# Design review: an antibody Fv against maltose O-acetyltransferase

The target was maltose O-acetyltransferase from Flavobacteriaceae.

Target sequence: MKIEKAHRGDAEKITDLTICSKNYWNYGDSQIAEWKDELTITSKYIDENQVYKLTINNELIGFYAFRPENNELVKLNFLFIEPKYIGKGHGKILMTDFVKRIEKTGHKKATLDADPNAEKFYESVGFKVVGKLKSSIKDRFLPIMEMEIKPAYNNI

Starting Fv, numbered sequentially along each chain: VH: EVQLVQSGAEVKKPGSSVKVSCKASGYTFTKYLISWVRQAPGQGLEWMGEIVPNWGRAYYAQKFQGRVTITADESTSTAYMELSSLRSEDTAVYYCARLDDDYDILDYWGQGTLVTVSS VL: NFMLTQPHSVSESPGKTVTISCTRSSGSIGDENVQWYQQRPGSAPTTVIYRDNERPSGVPDRFSGSIDSSSNSASLTISGLKTEDEADYYCQSGDFYLDVIVFGGGTKLTVL

Predicted structure:
């Protein structure tokens, strides 16, 4: 099992995983098609953003992506797990890596717009709801969540 | 052009301390870590520790815990390594190197600083 | 922590291929990226392989890296050996979550 920065050649596999993982929640093919551009991870996106993949024996099983918003804040744009691995702790493994990585870059806070189906997961990682955002689906809201990043102190 | 320029060679007595500087240029100092690696004469590379310049947080190899202090000054883009309670076996060339944590690479190295601990 | 063990020295003739091993004492070699550094006398190290098998710009493709999970080791392979390849070679890995970096003991490559 390895977490490493995605290569720009991974774009198609990462996009396929994103679409499959999003559809795990039974949004339906027409809704997923409506989101296609939003769920497409291009080689350009990988070049310009921080994208990290989780592999087992070179098989892609999950990834996350983030970007700095400023010197103190990052936004987690994507976190997706291959459907057959959902609920087996891999999301927490990816979030542990994310938190460690942004702590090392000196950022103090992370934010995200959660799929409502994932709100409890993000709460278990340490995120708290701080607002809501209108979804493209009528009468649906995305929780806006934040987490403070505490510096490591075990090496003083 | 990325450069790491270290302070000059030093001769120290046992029991004293040494502080080596590493001036970074050609990149945004807070975007990369600075790692410190030493090499005794005829010996291999030995990682001492690293610093996250933005936070001033340092991480140390267990061997050096309690004797080494790594710091950074954002305003001058300079990292420092101070080693205390010097012994003859601390005679080495001390390197700073830029760590790109996204790619796990020490991609630019300083020229090295010879520290000689004479008994 | 863990150790990375390399042979002390290796030698081979120009034009031949050499492989330098790097064995991890605990934890899986495949869980962290492995880097390889070349160091000539009197000079700072330079990177020849990072992320197990990737080459920085300017490093010839006769340098390659690989991972063997069964022996818990990494390897640097240099084909078409040239006299200019004579140097010390260090593998390096780490533990991202423990914030440690570890170098191998180094291998002196002699080109006879």

All structures and binding outcomes described here were computed rather than measured.

## CDR-L3 and the end of CDR-H2

The first candidate, heavy-chain p.Tyr59Arg + light-chain p.Phe96Leu + p.Tyr97Lys, was predicted to destabilize the complex severely. In the starting design, heavy-chain Tyr59 lay against target Ala152. Light-chain Phe96 and Tyr97 covered a target helix, the former touching Lys100, Arg101 and Lys104 and the latter hydrogen-bonding to Asp97. The variant could not be placed reliably. Adding positive charge near a lysine-rich surface may have contributed.

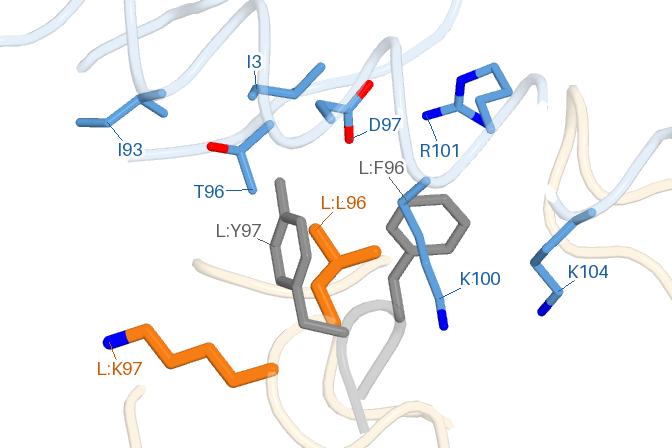
Light-chain p.Phe96Leu + p.Tyr97Lys laid onto the earlier pose, with old side chains gray, new ones orange, and target Asp97, Lys100, Arg101 and Lys104 blue. Here and below, any dashes link polar atoms that lie close in one sampled model; the text counts only contacts that most of the models share.

Heavy-chain p.Arg57Lys + p.Tyr59Phe + light-chain p.Asp99Asn was computed to be highly unfavorable. Heavy-chain Arg57 had only grazed the target, whereas light-chain Asp99 had formed salt bridges with target Lys100 and Lys104. No dependable binding mode emerged. Neutralizing that aspartate was a plausible cause, though it was not tested separately.

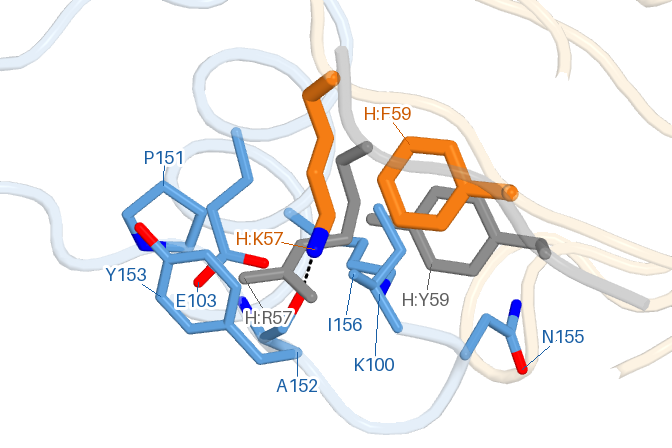
Heavy-chain p.Arg57Lys + p.Tyr59Phe near target Glu103, Pro151, Ala152 and Tyr153.

On its own, light-chain p.Phe96Trp was predicted to destabilize the complex greatly. The phenylalanine had rested on target Lys100, Arg101 and Lys104, whose long side chains offer nonpolar surface. The variant's position was uncertain, but the larger indole may not have fitted there. The starting design was retained.

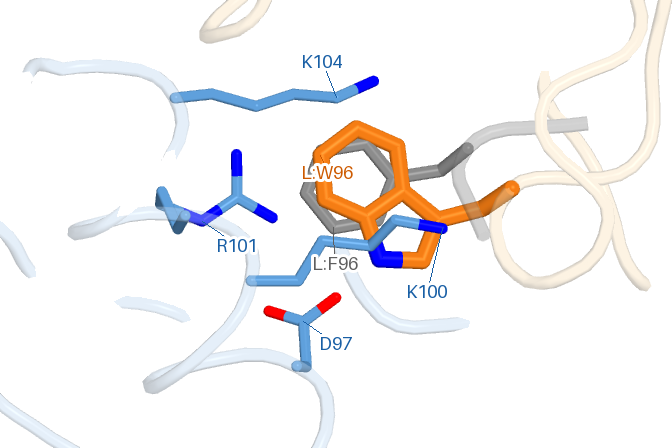
Light-chain p.Phe96Trp beside target Lys100, Arg101 and Lys104.

## CDR-H3 and the light-chain loops

Heavy-chain p.Leu106Phe + light-chain p.Glu32Phe was computed to be favorable and became the best design so far. Heavy-chain position 106 made no lasting target contact with either residue, and light-chain position 32 only brushed target Lys2 before and after. Elsewhere, heavy-chain Tyr59 gained packing against target Lys104, while heavy-chain Trp55 lost its hydrogen bond to target Gly106 and its packing against His107 and Pro151. These contacts did not explain the gain.

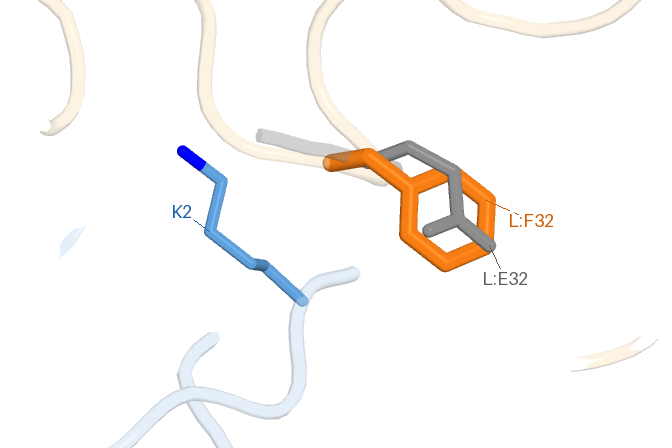
Light-chain p.Glu32Phe near target Lys2.

A large destabilization was predicted for heavy-chain p.Asp102Thr + light-chain p.Tyr97Phe. The aspartate had lightly touched target Lys5, Gln50 and Tyr52, and the tyrosine had hydrogen-bonded to target Asp97. With no trustworthy model of the new complex, loss of the charge or of the hydroxyl remained possible explanations.

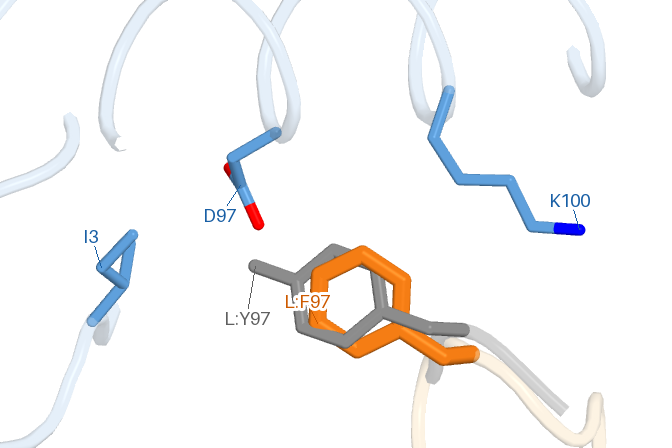
Light-chain p.Tyr97Phe with target Ile3, Asp97 and Lys100.

## CDR-H2 and its surroundings

Heavy-chain p.Asn54Lys left predicted stability essentially unchanged and was not kept. The asparagine had made marginal contact with target Thr105, and the lysine found no steady partner, although neighboring heavy-chain Trp55 gained a hydrogen bond to the backbone of that threonine.

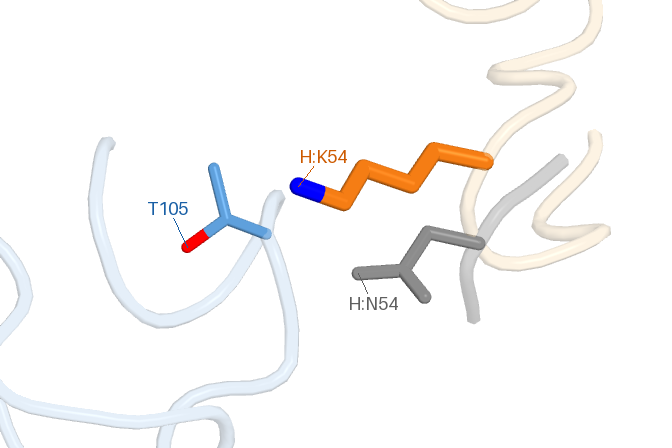
Heavy-chain p.Asn54Lys near target Thr105.

Heavy-chain p.Trp55Asn was predicted to stabilize the complex and was carried forward. Tryptophan had leaned on target Thr105 and Gly106, whereas asparagine hydrogen-bonded to the backbone of target Lys104. A small polar side chain probably suited this helix end, where backbone carbonyls often lack partners.

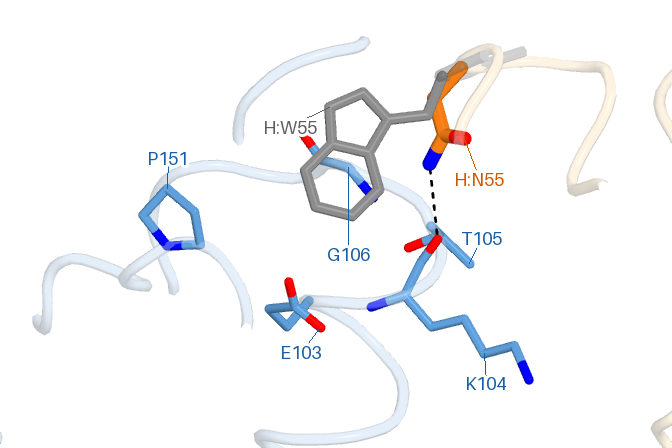
Heavy-chain p.Trp55Asn beside target Lys104, Thr105 and Gly106.

The combination of heavy-chain p.Leu33Pro + p.Val52Thr + light-chain p.Tyr97Phe was computed to be strongly unfavorable. Both heavy-chain positions lost touch with target Lys104, which the leucine had skimmed and the valine had packed against. Light-chain Phe97 stayed on the helix but lacked the hydrogen bond to target Asp97. Two salt bridges also disappeared, heavy-chain Glu50 to target Lys104 and light-chain Arg51 to target Glu4. New packing of light-chain Phe96 against target Lys104 apparently did not compensate, and no single mutation could be blamed.

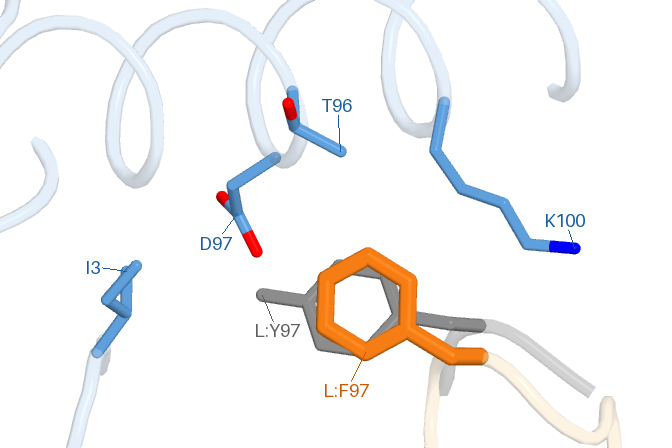
Light-chain p.Tyr97Phe with target Thr96, Asp97 and Lys100.

Heavy-chain p.Asn55Ser was computed to be neutral, so the asparagine stayed. Serine made the same hydrogen bond to the target Lys104 backbone, suggesting that either small donor could serve.

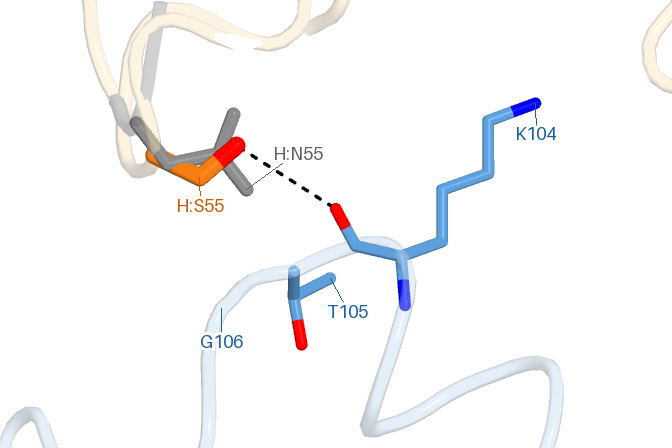
Heavy-chain p.Asn55Ser beside target Lys104, Thr105 and Gly106.

## CDR-L2 and other contacts around the target's first strand

Light-chain p.Arg51Asp made little difference to predicted stability and was not adopted. Arginine had formed a salt bridge with target Glu4 and hydrogen bonds to target His7 and the Lys5 backbone, while sitting near the like charge of target Lys53. Aspartate had no persistent contact, and heavy-chain Asn55 lost its hydrogen bond too. Gains on the heavy chain may have offset this: Asp101 paired with target Lys5, Leu33 packed against target Lys104, and Tyr103 against target Thr105.

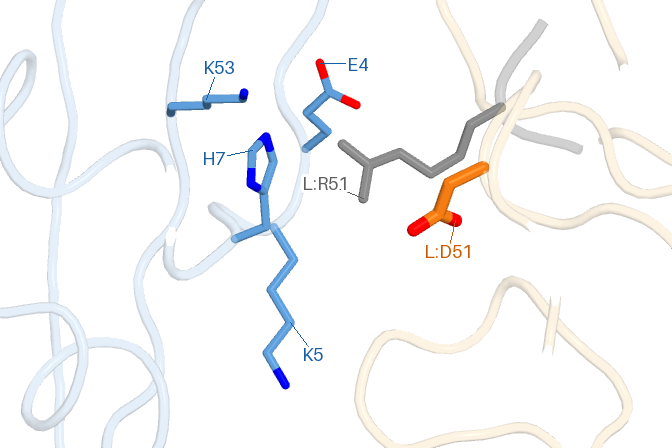
Light-chain p.Arg51Asp with target Glu4, Lys5, His7 and Lys53.

Heavy-chain p.Tyr59Leu + p.Asp102Glu was computed to be unfavorable. Leucine scarcely reached target Lys104, where the tyrosine had packed. Glutamate still lay against target Lys5 but lost the aspartate's salt bridge to it and hydrogen bond to target Tyr52, suggesting that length mattered as well as charge. Despite some new light-chain contacts, heavy-chain Glu50 and Val52 also disengaged from target Lys104, and heavy-chain Arg57 from target Glu103.

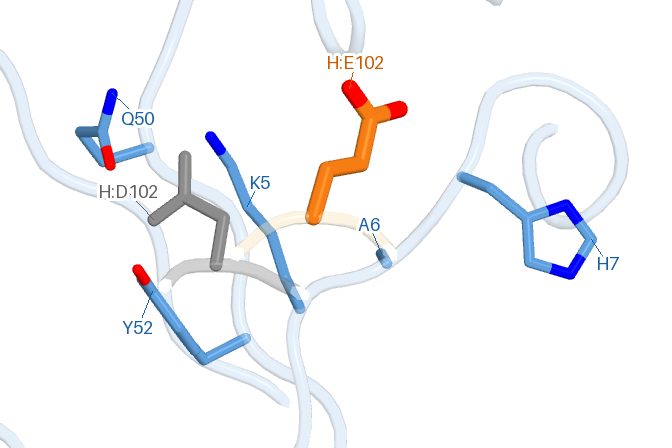
Heavy-chain p.Asp102Glu near target Lys5, Gln50 and Tyr52.

For heavy-chain p.Asn55Leu + light-chain p.Phe32Leu + p.Arg51Asn, the prediction was severe destabilization. The candidate had no reliable placement. A leucine side chain at heavy-chain position 55 could not hydrogen-bond to target Lys104, and light-chain Asn51 could not form a salt bridge with target Glu4. Both bonds had been lost harmlessly with light-chain p.Arg51Asp, however, and light-chain Phe32 had only grazed target Lys2, so the cause remained unclear.

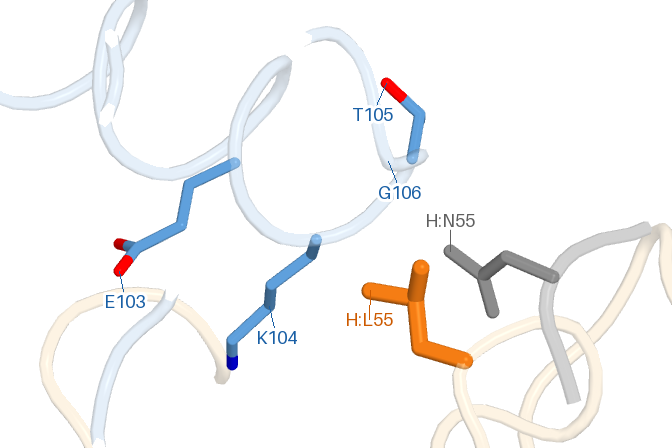
Heavy-chain p.Asn55Leu beside target Glu103, Lys104, Thr105 and Gly106.

Light-chain p.Asp31Trp + p.Arg51Asn + p.Tyr97Asn was computed to be very unfavorable. It put a bulky ring where aspartate had brushed target Met1 and Lys2, removed the arginine facing target Glu4, and took away the aromatic cover of target Asp97 and Lys100. The new contacts could not be modelled with confidence, and any of the three mutations may have contributed.

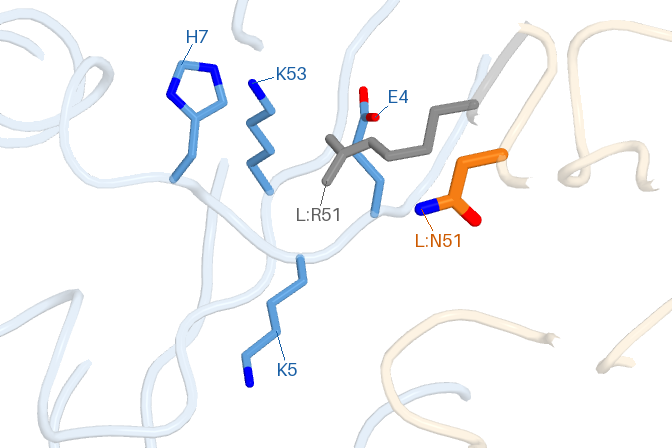
Light-chain p.Arg51Asn with target Glu4, Lys5, His7 and Lys53.

## CDR-H2 and CDR-H3 around target Lys104

Heavy-chain p.Val52Asn + p.Phe106Leu + light-chain p.Ile101Val was computed to be about level with the best design so far and was set aside. Heavy-chain position 52 lost its packing against target Lys104, while the other two positions had no steady target contact before or after. Heavy-chain Arg57 traded its salt bridge with target Glu103 for a hydrogen bond to the target Ala152 backbone, and heavy-chain Ala58 and Tyr60 reached target Asn154, perhaps balancing the losses.

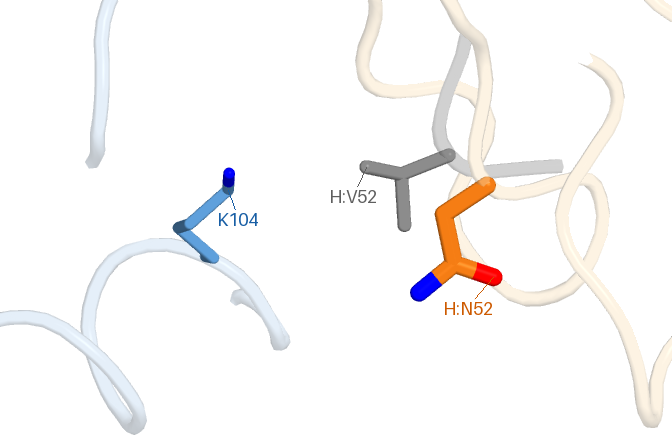
Heavy-chain p.Val52Asn near target Lys104.

Heavy-chain p.Asn54Lys + p.Asp101Leu + p.Asp104Glu was predicted to stabilize the complex and became the best design so far. Where asparagine had only skimmed target Thr105, Lys54 hydrogen-bonded to target His107 and the Asn71 backbone and lay against Gly106. Neither aspartate had held a steady contact. Heavy-chain Glu104 still had none, but heavy-chain Leu101 packed against target Lys104, joined by heavy-chain Leu33.

Heavy-chain Asp102 gained a hydrogen bond to target Gln50 while losing its salt bridge, and heavy-chain Asn55 lost its backbone hydrogen bond. Since p.Asn54Lys alone had been neutral in an earlier design, nonpolar enclosure of target Lys104 was a plausible contributor, though it was not isolated.

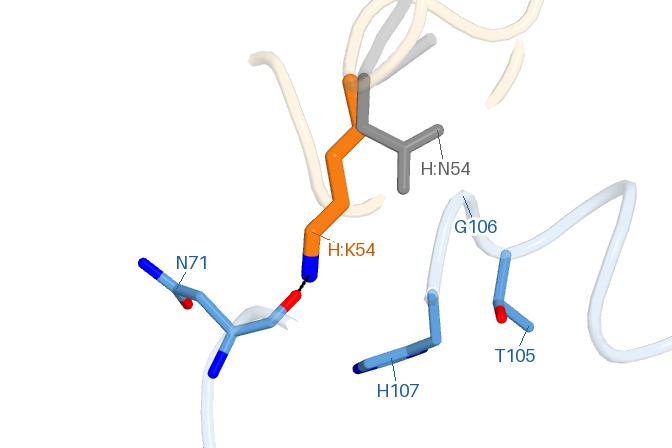
Heavy-chain p.Asn54Lys, with the old binder laid onto the new pose, near target Asn71, Thr105, Gly106 and His107.

The reversion, heavy-chain p.Lys54Asn, was computed to be neutral, and the lysine was retained. Asparagine lost the bond to target His107 but hydrogen-bonded to the backbones of target Asn71, Thr105 and Gly106. The preceding gain therefore probably came from one or both CDR-H3 mutations.

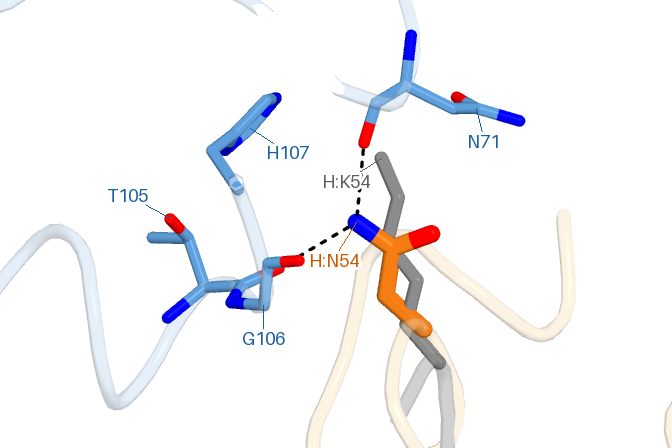
Heavy-chain p.Lys54Asn with target Asn71, Thr105, Gly106 and His107.

## The whole interface

The best design overall carried heavy-chain p.Asn54Lys + p.Trp55Asn + p.Asp101Leu + p.Asp104Glu + p.Leu106Phe + light-chain p.Glu32Phe. It was computed to be far more favorable than the starting design, with a confidently predicted interface.

Final Fv: VH: EVQLVQSGAEVKKPGSSVKVSCKASGYTFTKYLISWVRQAPGQGLEWMGEIVPKNGRAYYAQKFQGRVTITADESTSTAYMELSSLRSEDTAVYYCARLDLDYEIFDYWGQGTLVTVSS VL: NFMLTQPHSVSESPGKTVTISCTRSSGSIGDFNVQWYQQRPGSAPTTVIYRDNERPSGVPDRFSGSIDSSSNSASLTISGLKTEDEADYYCQSGDFYLDVIVFGGGTKLTVL

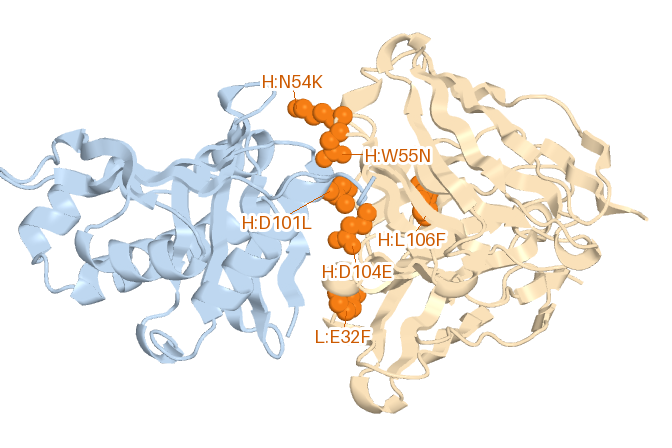
The final complex, with the target pale blue, the binder pale orange, and side chains that differ from the start as orange spheres.

The predictions favored surrounding target Lys104 with nonpolar or aromatic side chains (heavy-chain Leu33, Val52, Tyr59 and Leu101) and pairing its charge with acids (heavy-chain Glu50 and light-chain Asp99). Along the same helix, they favored light-chain Phe96 for packing and Tyr97 for both packing and a hydrogen bond. Beyond the helix end, polar donors suited the heavy chain: lysine or asparagine at position 54, and asparagine or serine at 55. On the target's strands, the modelled interface used short acids, heavy-chain Asp102 at target Lys5, Gln50 and Tyr52 and light-chain Asp52 at target Lys2. Light-chain Arg51 could give way to aspartate despite its contacts.

The clearest predicted liability was tryptophan at light-chain position 96. Every candidate that replaced light-chain Tyr97 or Asp99, or heavy-chain Tyr59 or Asp102, was also computed to be unfavorable, although always alongside other mutations. The predictions thus favored keeping those residues, even over conservative substitutes, and avoiding changes that broke the salt bridge between heavy-chain Glu50 and target Lys104.